Biochemist: How does a minibinder grip a site that mixes nonpolar side chains with polar backbone along a strand edge? Both need partners once water is displaced.

Structural biologist: That is the problem on this TrwC relaxase domain-containing protein from Enterobacteriaceae. All structures and binding outcomes here are predictions, not experimental findings.

Biochemist: The target sequence is: MQDGSNKHRPGYDLTFSAPKSVSVMAMLGGDKRLIDAHNQAVDFAVRQVEALASTRVMTDGQSETVLTGNLVMALFNHDTSRDQEPQLHTHAVVANVTQHNGEWKTLSSDKVGKTGFIENVYANQIAFGRLYQTERAGLRR

The starting binder, our initial parent sequence, is: QKKRVSLADMVVILRALLEVLEVHDRNHPDASAPKIVIPIKIVKNATPKAKRLWRRARRVMYKISRSHHNPRRRRRLLRRLRRIIDDADDDDD

Predicted complex (target, then binder):
Amino acid sequence: MQDGSNKHRPGYDLTFSAPKSVSVMAMLGGDKRLIDAHNQAVDFAVRQVEALASTRVMTDGQSETVLTGNLVMALFNHDTSRDQEPQLHTHAVVANVTQHNGEWKTLSSDKVGKTGFIENVYANQIAFGRLYQTERAGLRR
Amino acid sequence: QKKRVSLADMVVILRALLEVLEVHDRNHPDASAPKIVIPIKIVKNATPKAKRLWRRARRVMYKISRSHHNPRRRRRLLRRLRRIIDDADDDDD
Repeated sequence: MQDGSNKHRPGYDLTFSAPKSVSVMAMLGGDKRLIDAHNQAVDFAVRQVEALASTRVMTDGQSETVLTGNLVMALFNHDTSRDQEPQLHTHAVVANVTQHNGEWKTLSSDKVGKTGFIENVYANQIAFGRLYQTERAGLRR
Repeated sequence: QKKRVSLADMVVILRALLEVLEVHDRNHPDASAPKIVIPIKIVKNATPKAKRLWRRARRVMYKISRSHHNPRRRRRLLRRLRRIIDDADDDDD
């Protein structure tokens, strides 16, 4: 019987990777400003993802998905890929809990409007690369 | 709404966090120490019993954050964290 089931999902693992050139300069060049810029970009990105956190609520027998705007997560910085090449990246492991009106519920993958939480996670990972270009431009040329 | 974070709430939160930490450990055994992000509001607004659980759990999570390149120690610490949470859950029953 197939039931679409990851009926118990522990959470989500979101990966935010710096471009290769930034990873090399930060890791081998010792430029801590690039590591700090990466961490700031990750912080901004996870806040964007957090704004789209949602849960399912039942009102008078009718189900709907509502935004909650909060996440519980752990951030793990890694400096190499599984192939042992320099890759500055962060895993944001998001626990499957969110607070709505003082109650703790699971995150919903259902859509709010045109997109669900999962689709917005992937869209924000693409936008994350653009944040690196913005931070680099701030160095003034 | 200013409902305090009860012991039962803290168990739910920490168990959910533990589950994702365990998945990450299996997939990335050589990972560096995690930065744990729990909103400070959850801790400040917790009942005394919930705060005691949080403090015990935080000590273990701190040791997990120092287990770089030691997956056996990290797995033992994750098991200890699980026992702390399970014990608190049993007390709440």

What happens with K3->I, L17->F and L21->F? Loop residue K3 grazes target G102; in the first helix, L17 brushes target A74 and A95, and L21 meets target F76.

Structural biologist: This mutant is inferior by the score, with no reliable pose. The rings may crowd the interface, but no substitution is isolated.

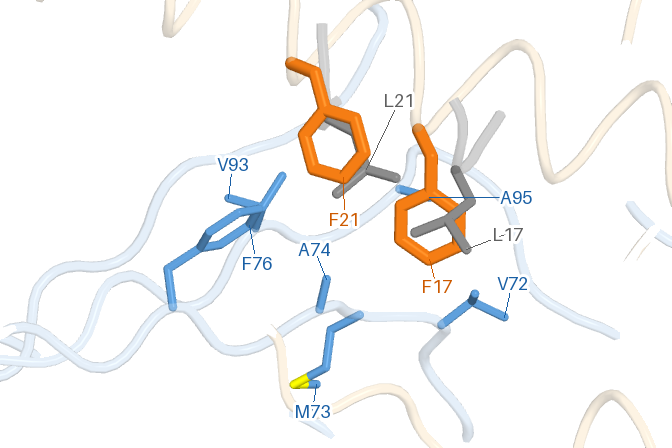
L17->F and L21->F near target A74, F76 and A95, with old side chains gray, new ones orange and target residues blue. Throughout, dashed lines are the polar contacts of just the one model drawn; the text goes by what most predictions agree on, which may be fewer bonds.

Biochemist: And Q1->E, at a terminus with no lasting target contact?

Structural biologist: The score is essentially unchanged. Glutamate finds no steady partner either, so the parent sequence stays.

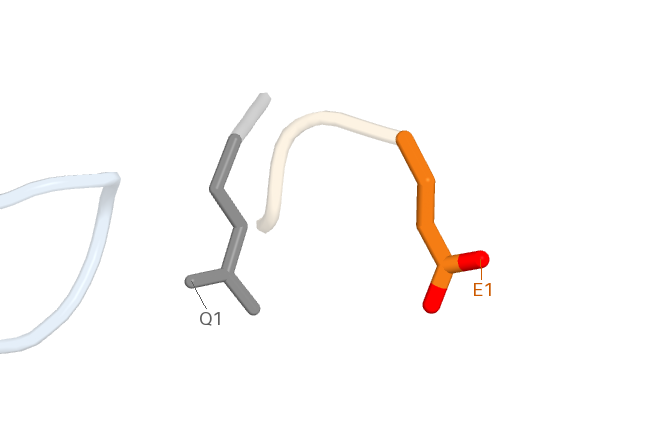
Q1->E, old binder overlaid on the new pose, with no target residue close enough to draw.

Biochemist: A33->Q? That strand alanine skims target L75 and F76.

Structural biologist: It is inferior by the score. Glutamine only grazes target N77, and the contacts offer no clear explanation.

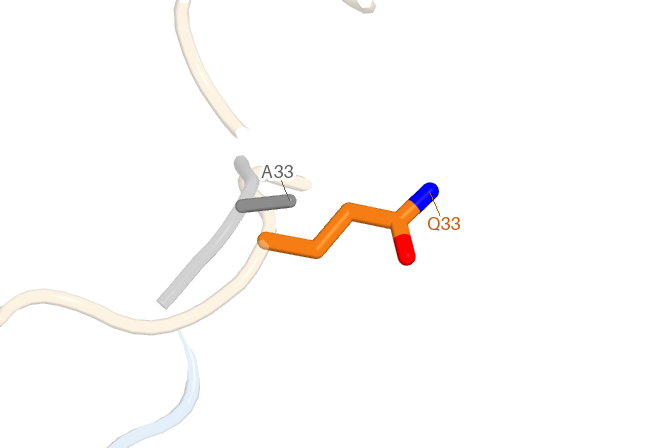
A33->Q, with no target residue near enough to show.

Biochemist: What about D9->V, S32->F and I42->L? Helical D9 and I42 touch target W104, while strand residue S32 hydrogen-bonds to target N77's backbone.

Structural biologist: By the score, the combination is inferior. Both contacts with target W104 persist, but F32 trades the hydrogen bond for packing on target F76, and binder A16 loses target V97. Added hydrophobicity may not repay those losses.

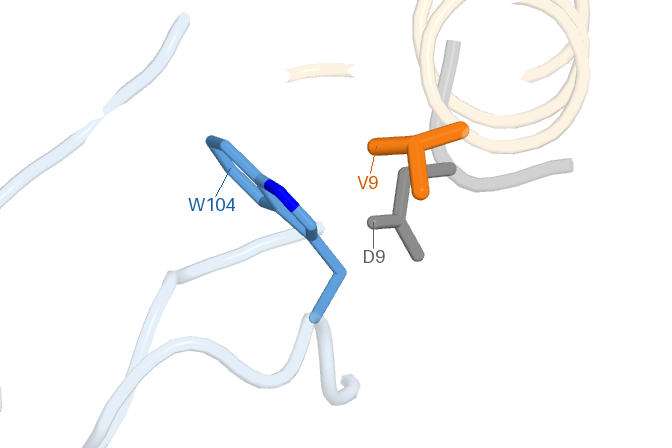
D9->V beside target W104.

Biochemist: I13->E, E19->Y and V20->P? In the first helix, I13 touches target V72 and W104, E19 target P10, and V20 target P10, G11, V93 and A95.

Structural biologist: This one is far inferior by the score. No dependable pose emerges. Proline could break the helix, and glutamate puts charge against a nonpolar patch.

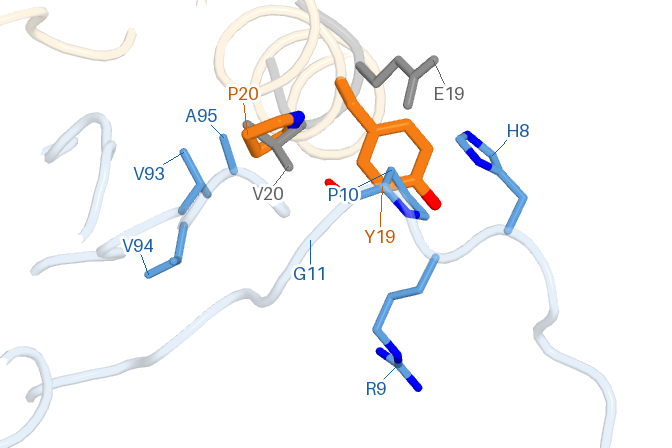
V20->P and E19->Y overlaid on the earlier pose, near target P10, V93 and A95.

Biochemist: P34->L with K35->R, in the strand? P34 rests on target F76, and K35 pairs its backbone with target L75.

Structural biologist: The pair is superior by the score and becomes the parent sequence. L34 touches target A74 and F76. R35 keeps the pairing, packs on target L75 and forms a salt bridge with target D43, while binder A33 gains backbone pairing with target N77. Removing proline may regularize the strand, and arginine's reach probably helps.

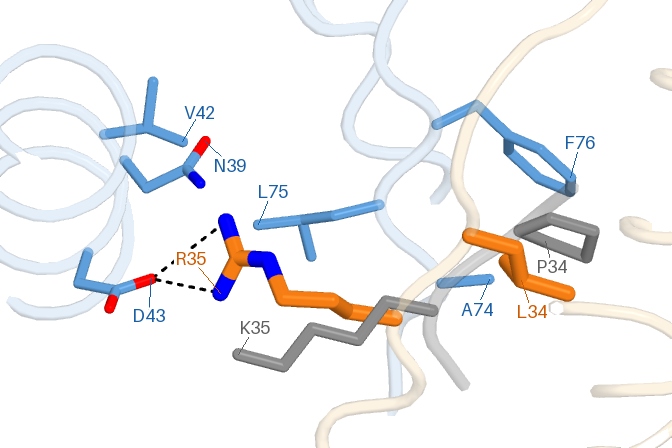
K35->R and P34->L with target D43, A74, L75 and F76.

Biochemist: A16->E and H24->K? On the first helix, A16 contacts target V97, and H24 target F76, H91 and V93.

Structural biologist: The score rates that far inferior. E16 still meets target V97, but K24 loses target V93, and binder E19 leaves target P10. Charges probably suit this largely nonpolar face poorly.

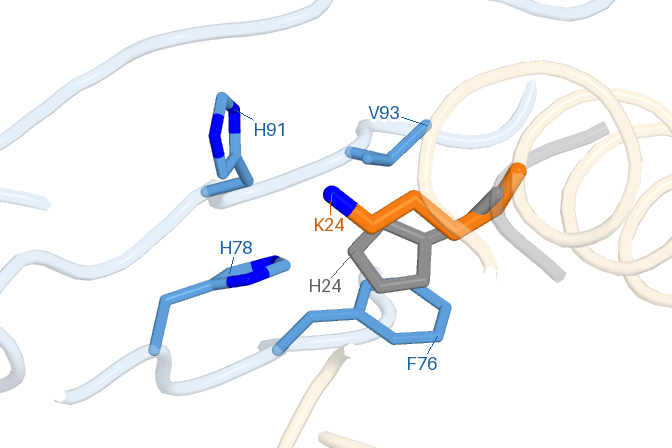
H24->K among target F76, H78, H91 and V93.

Biochemist: E19->D and R35->L? E19 hydrogen-bonds to target H8 and touches target P10; R35 engages target D43 and L75.

Structural biologist: The result is inferior by the score. Shorter D19 just grazes target P10, and L35 holds no steady contact. Losing the salt bridge, strand pairing and glutamate's reach could each contribute.

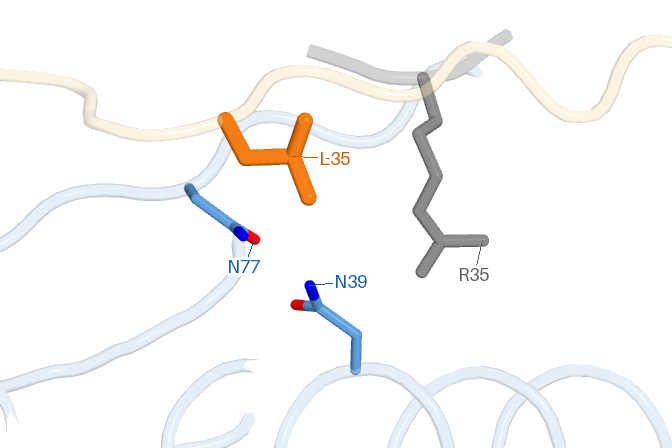
R35->L near target N39 and N77, with the old binder overlaid on the new pose.

Biochemist: L17->A and E19->M? L17 now lies against target V72, and E19 against target H8 and P10.

Structural biologist: That mutant is far inferior by the score, and its placement is uncertain. Alanine may leave a cavity, while methionine cannot match a carboxylate's hydrogen bonding.

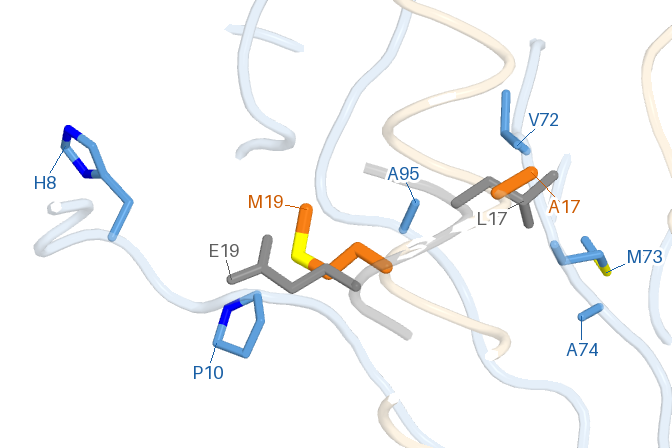
E19->M and L17->A near target H8, P10 and V72.

Biochemist: K3->H, S32->V and A33->G? K3 brushes target G102 and E103, while S32 and A33 pair with target N77's backbone.

Structural biologist: Together they are superior by the score and enter the parent sequence. H3 packs on target G102 and hydrogen-bonds to its backbone. The pairing survives, V32 packs against target N77, H78 and D79, and binder D30 gains a hydrogen bond to target H78. Valine's preference for strands may help, though the credit cannot be divided.

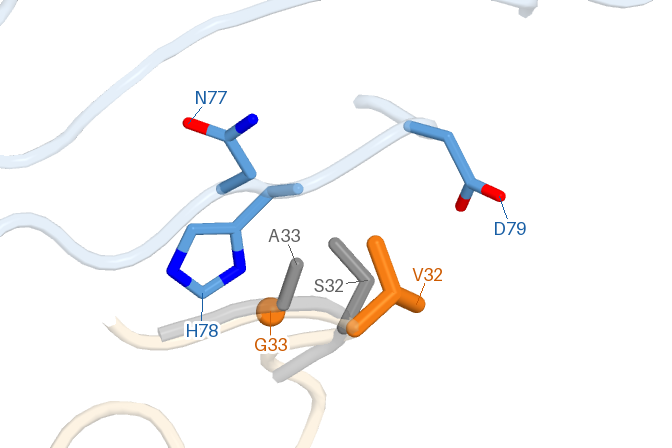
S32->V and A33->G alongside target N77, H78 and D79.

Biochemist: A16->I and R35->N? A16 sits on target V97, and R35 holds target D43 and L75.

Structural biologist: By the score, this is far inferior. I16 adds target A95, and N35 keeps only its backbone pairing. The pose shifts: binder V20 loses target A95, and binder H24 loses target H91 and V93. Extra bulk may displace the helix just as the salt bridge disappears.

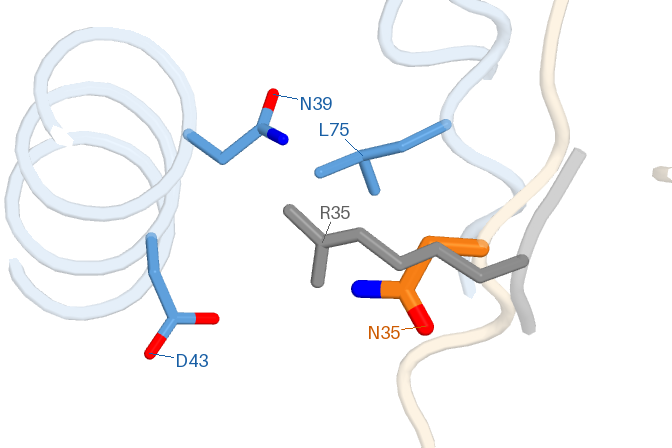
R35->N with target N39, D43 and L75.

Biochemist: L21->I and P39->Y? L21 leans on target F76; loop residue P39 skims target E50, N70, L71 and V72.

Structural biologist: The mutant is far inferior by the score. I21 retains target F76, Y39 reaches target R47, and some hydrogen bonds appear. However, binder H24, D30 and L34 lose target H91, H78 and A74, respectively, suggesting a disturbed fit.

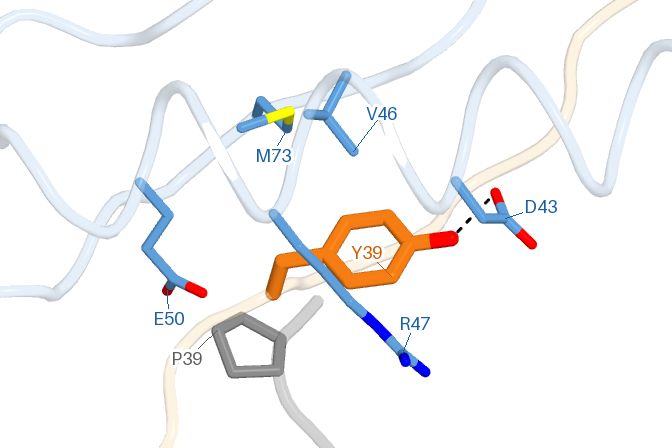
P39->Y near target R47 and E50, with the old binder overlaid on the new pose.

Biochemist: V37->L alone? This strand valine pairs with target M73's backbone and packs on target M73 and L75.

Structural biologist: Leucine is superior by the score and joins the parent sequence. It keeps the pairing and target L75, but no longer packs on target M73. Binder V20 gains target F76 and binder R35 gains target N39, while binder H24 and L34 lose target V93 and A74. The longer side chain may seat the binder more favorably.

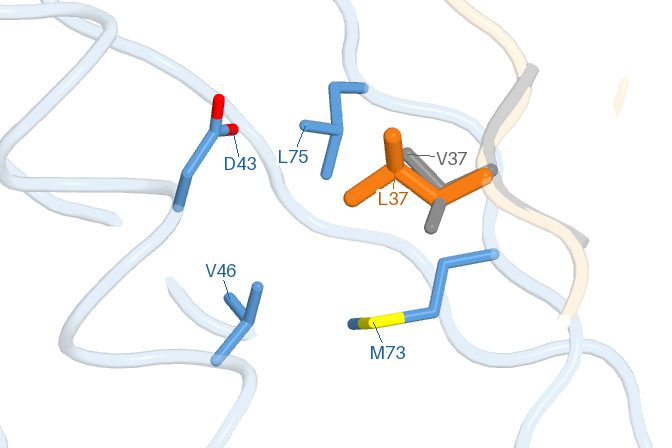
V37->L among target D43, V46, M73 and L75.

Biochemist: H3->R with L37->V? H3 touches target N101 and G102, and L37 target M73 and L75.

Structural biologist: That is inferior by the score. R3 hydrogen-bonds to target G102's backbone without histidine's packing. V37 restores its earlier contacts, and binder V20 loses target F76. The reversion may suffice to explain this, leaving arginine's effect unclear.

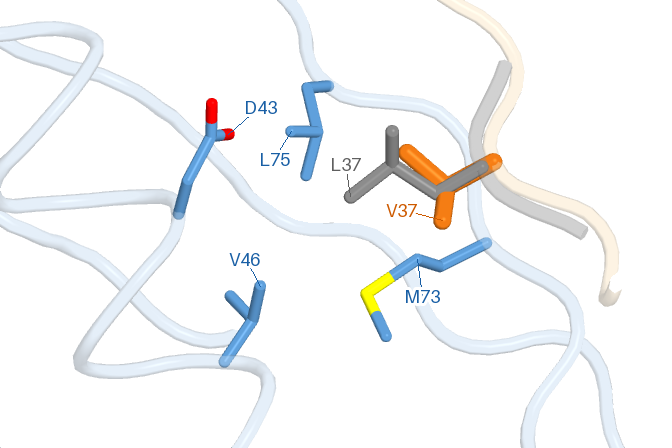
L37->V beside target V46, M73 and L75.

Biochemist: A31->Y, where the loop meets target F76 and H78?

Structural biologist: The two are about level by the score, so alanine stays. Tyrosine touches the same residues while binder V32 loses packing on target N77; the ring apparently adds little overall.

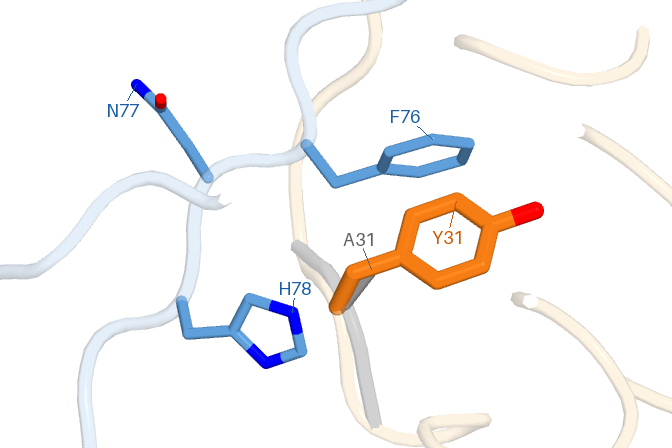
A31->Y near target F76, N77 and H78.

Biochemist: V23->Y and H28->Y? Helical V23 grazes target P10, and loop residue H28 contacts target H78 and H91.

Structural biologist: The score marks this mutant as inferior. Y23 hydrogen-bonds to target D13 and touches target V93, but Y28 loses target H78, and binder H24 loses target H91. The histidines' packing may matter more than the new contacts.

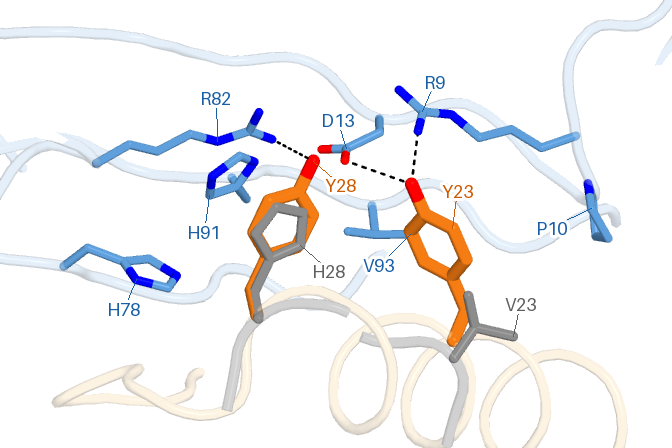
V23->Y and H28->Y with target D13, H78, H91 and V93.

Biochemist: L21->W and V32->N? L21 meets target F76; V32 lies along target N77, H78 and D79.

Structural biologist: These are far inferior by the score. W21 still touches target F76, but N32 keeps only backbone pairing. Despite gains elsewhere, binder V20 loses target F76 and binder D30 loses target H78. Tryptophan's bulk or the loss of valine's packing could be responsible.

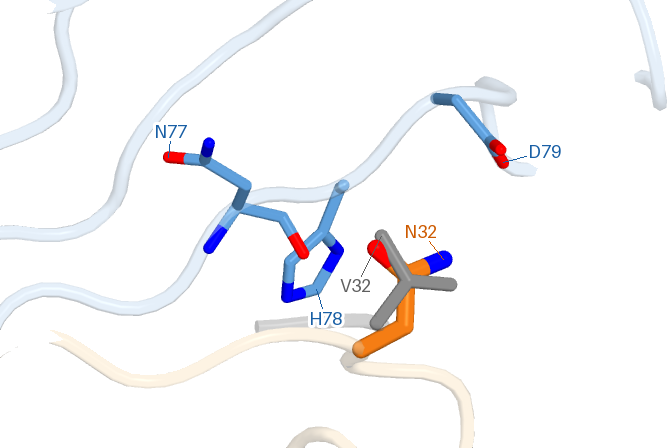
V32->N beside target N77, H78 and D79.

Biochemist: Which design comes out best overall?

Structural biologist: The one carrying K3->H, S32->V, A33->G, P34->L, K35->R and V37->L. It is far superior to the start by the score, with a confidently predicted interface: QKHRVSLADMVVILRALLEVLEVHDRNHPDAVGLRILIPIKIVKNATPKAKRLWRRARRVMYKISRSHHNPRRRRRLLRRLRRIIDDADDDDD

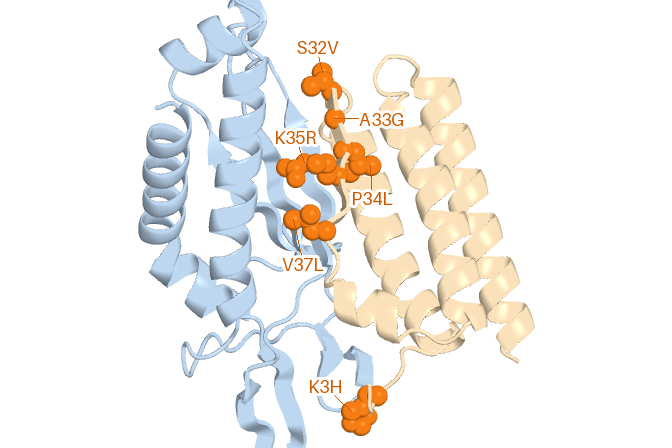
The final complex, target pale blue and binder pale orange, with changed side chains as orange spheres.

Biochemist: So what does this target want?

Structural biologist: The predictions favor a binder strand paired with target M73, L75 and N77. It carries valine at 32, a small residue at 33, leucines at 34 and 37, and arginine at 35 to reach target D43.

Beside it, aliphatic binder residues I13, A16, L17, V20 and L21 cover target V72, F76, V93, A95 and V97, while binder D9, I13 and I42 meet target W104. Binder H24, H28 and D30 supply rings and hydrogen bonds around target H78 and H91, with binder E19 at target P10 and binder H3 at target G102.

The predictions argue against charge, proline or extra bulk on the helix's nonpolar face, and against losing the salt bridge. Most of that evidence comes from combined substitutions, so individual preferences remain tentative.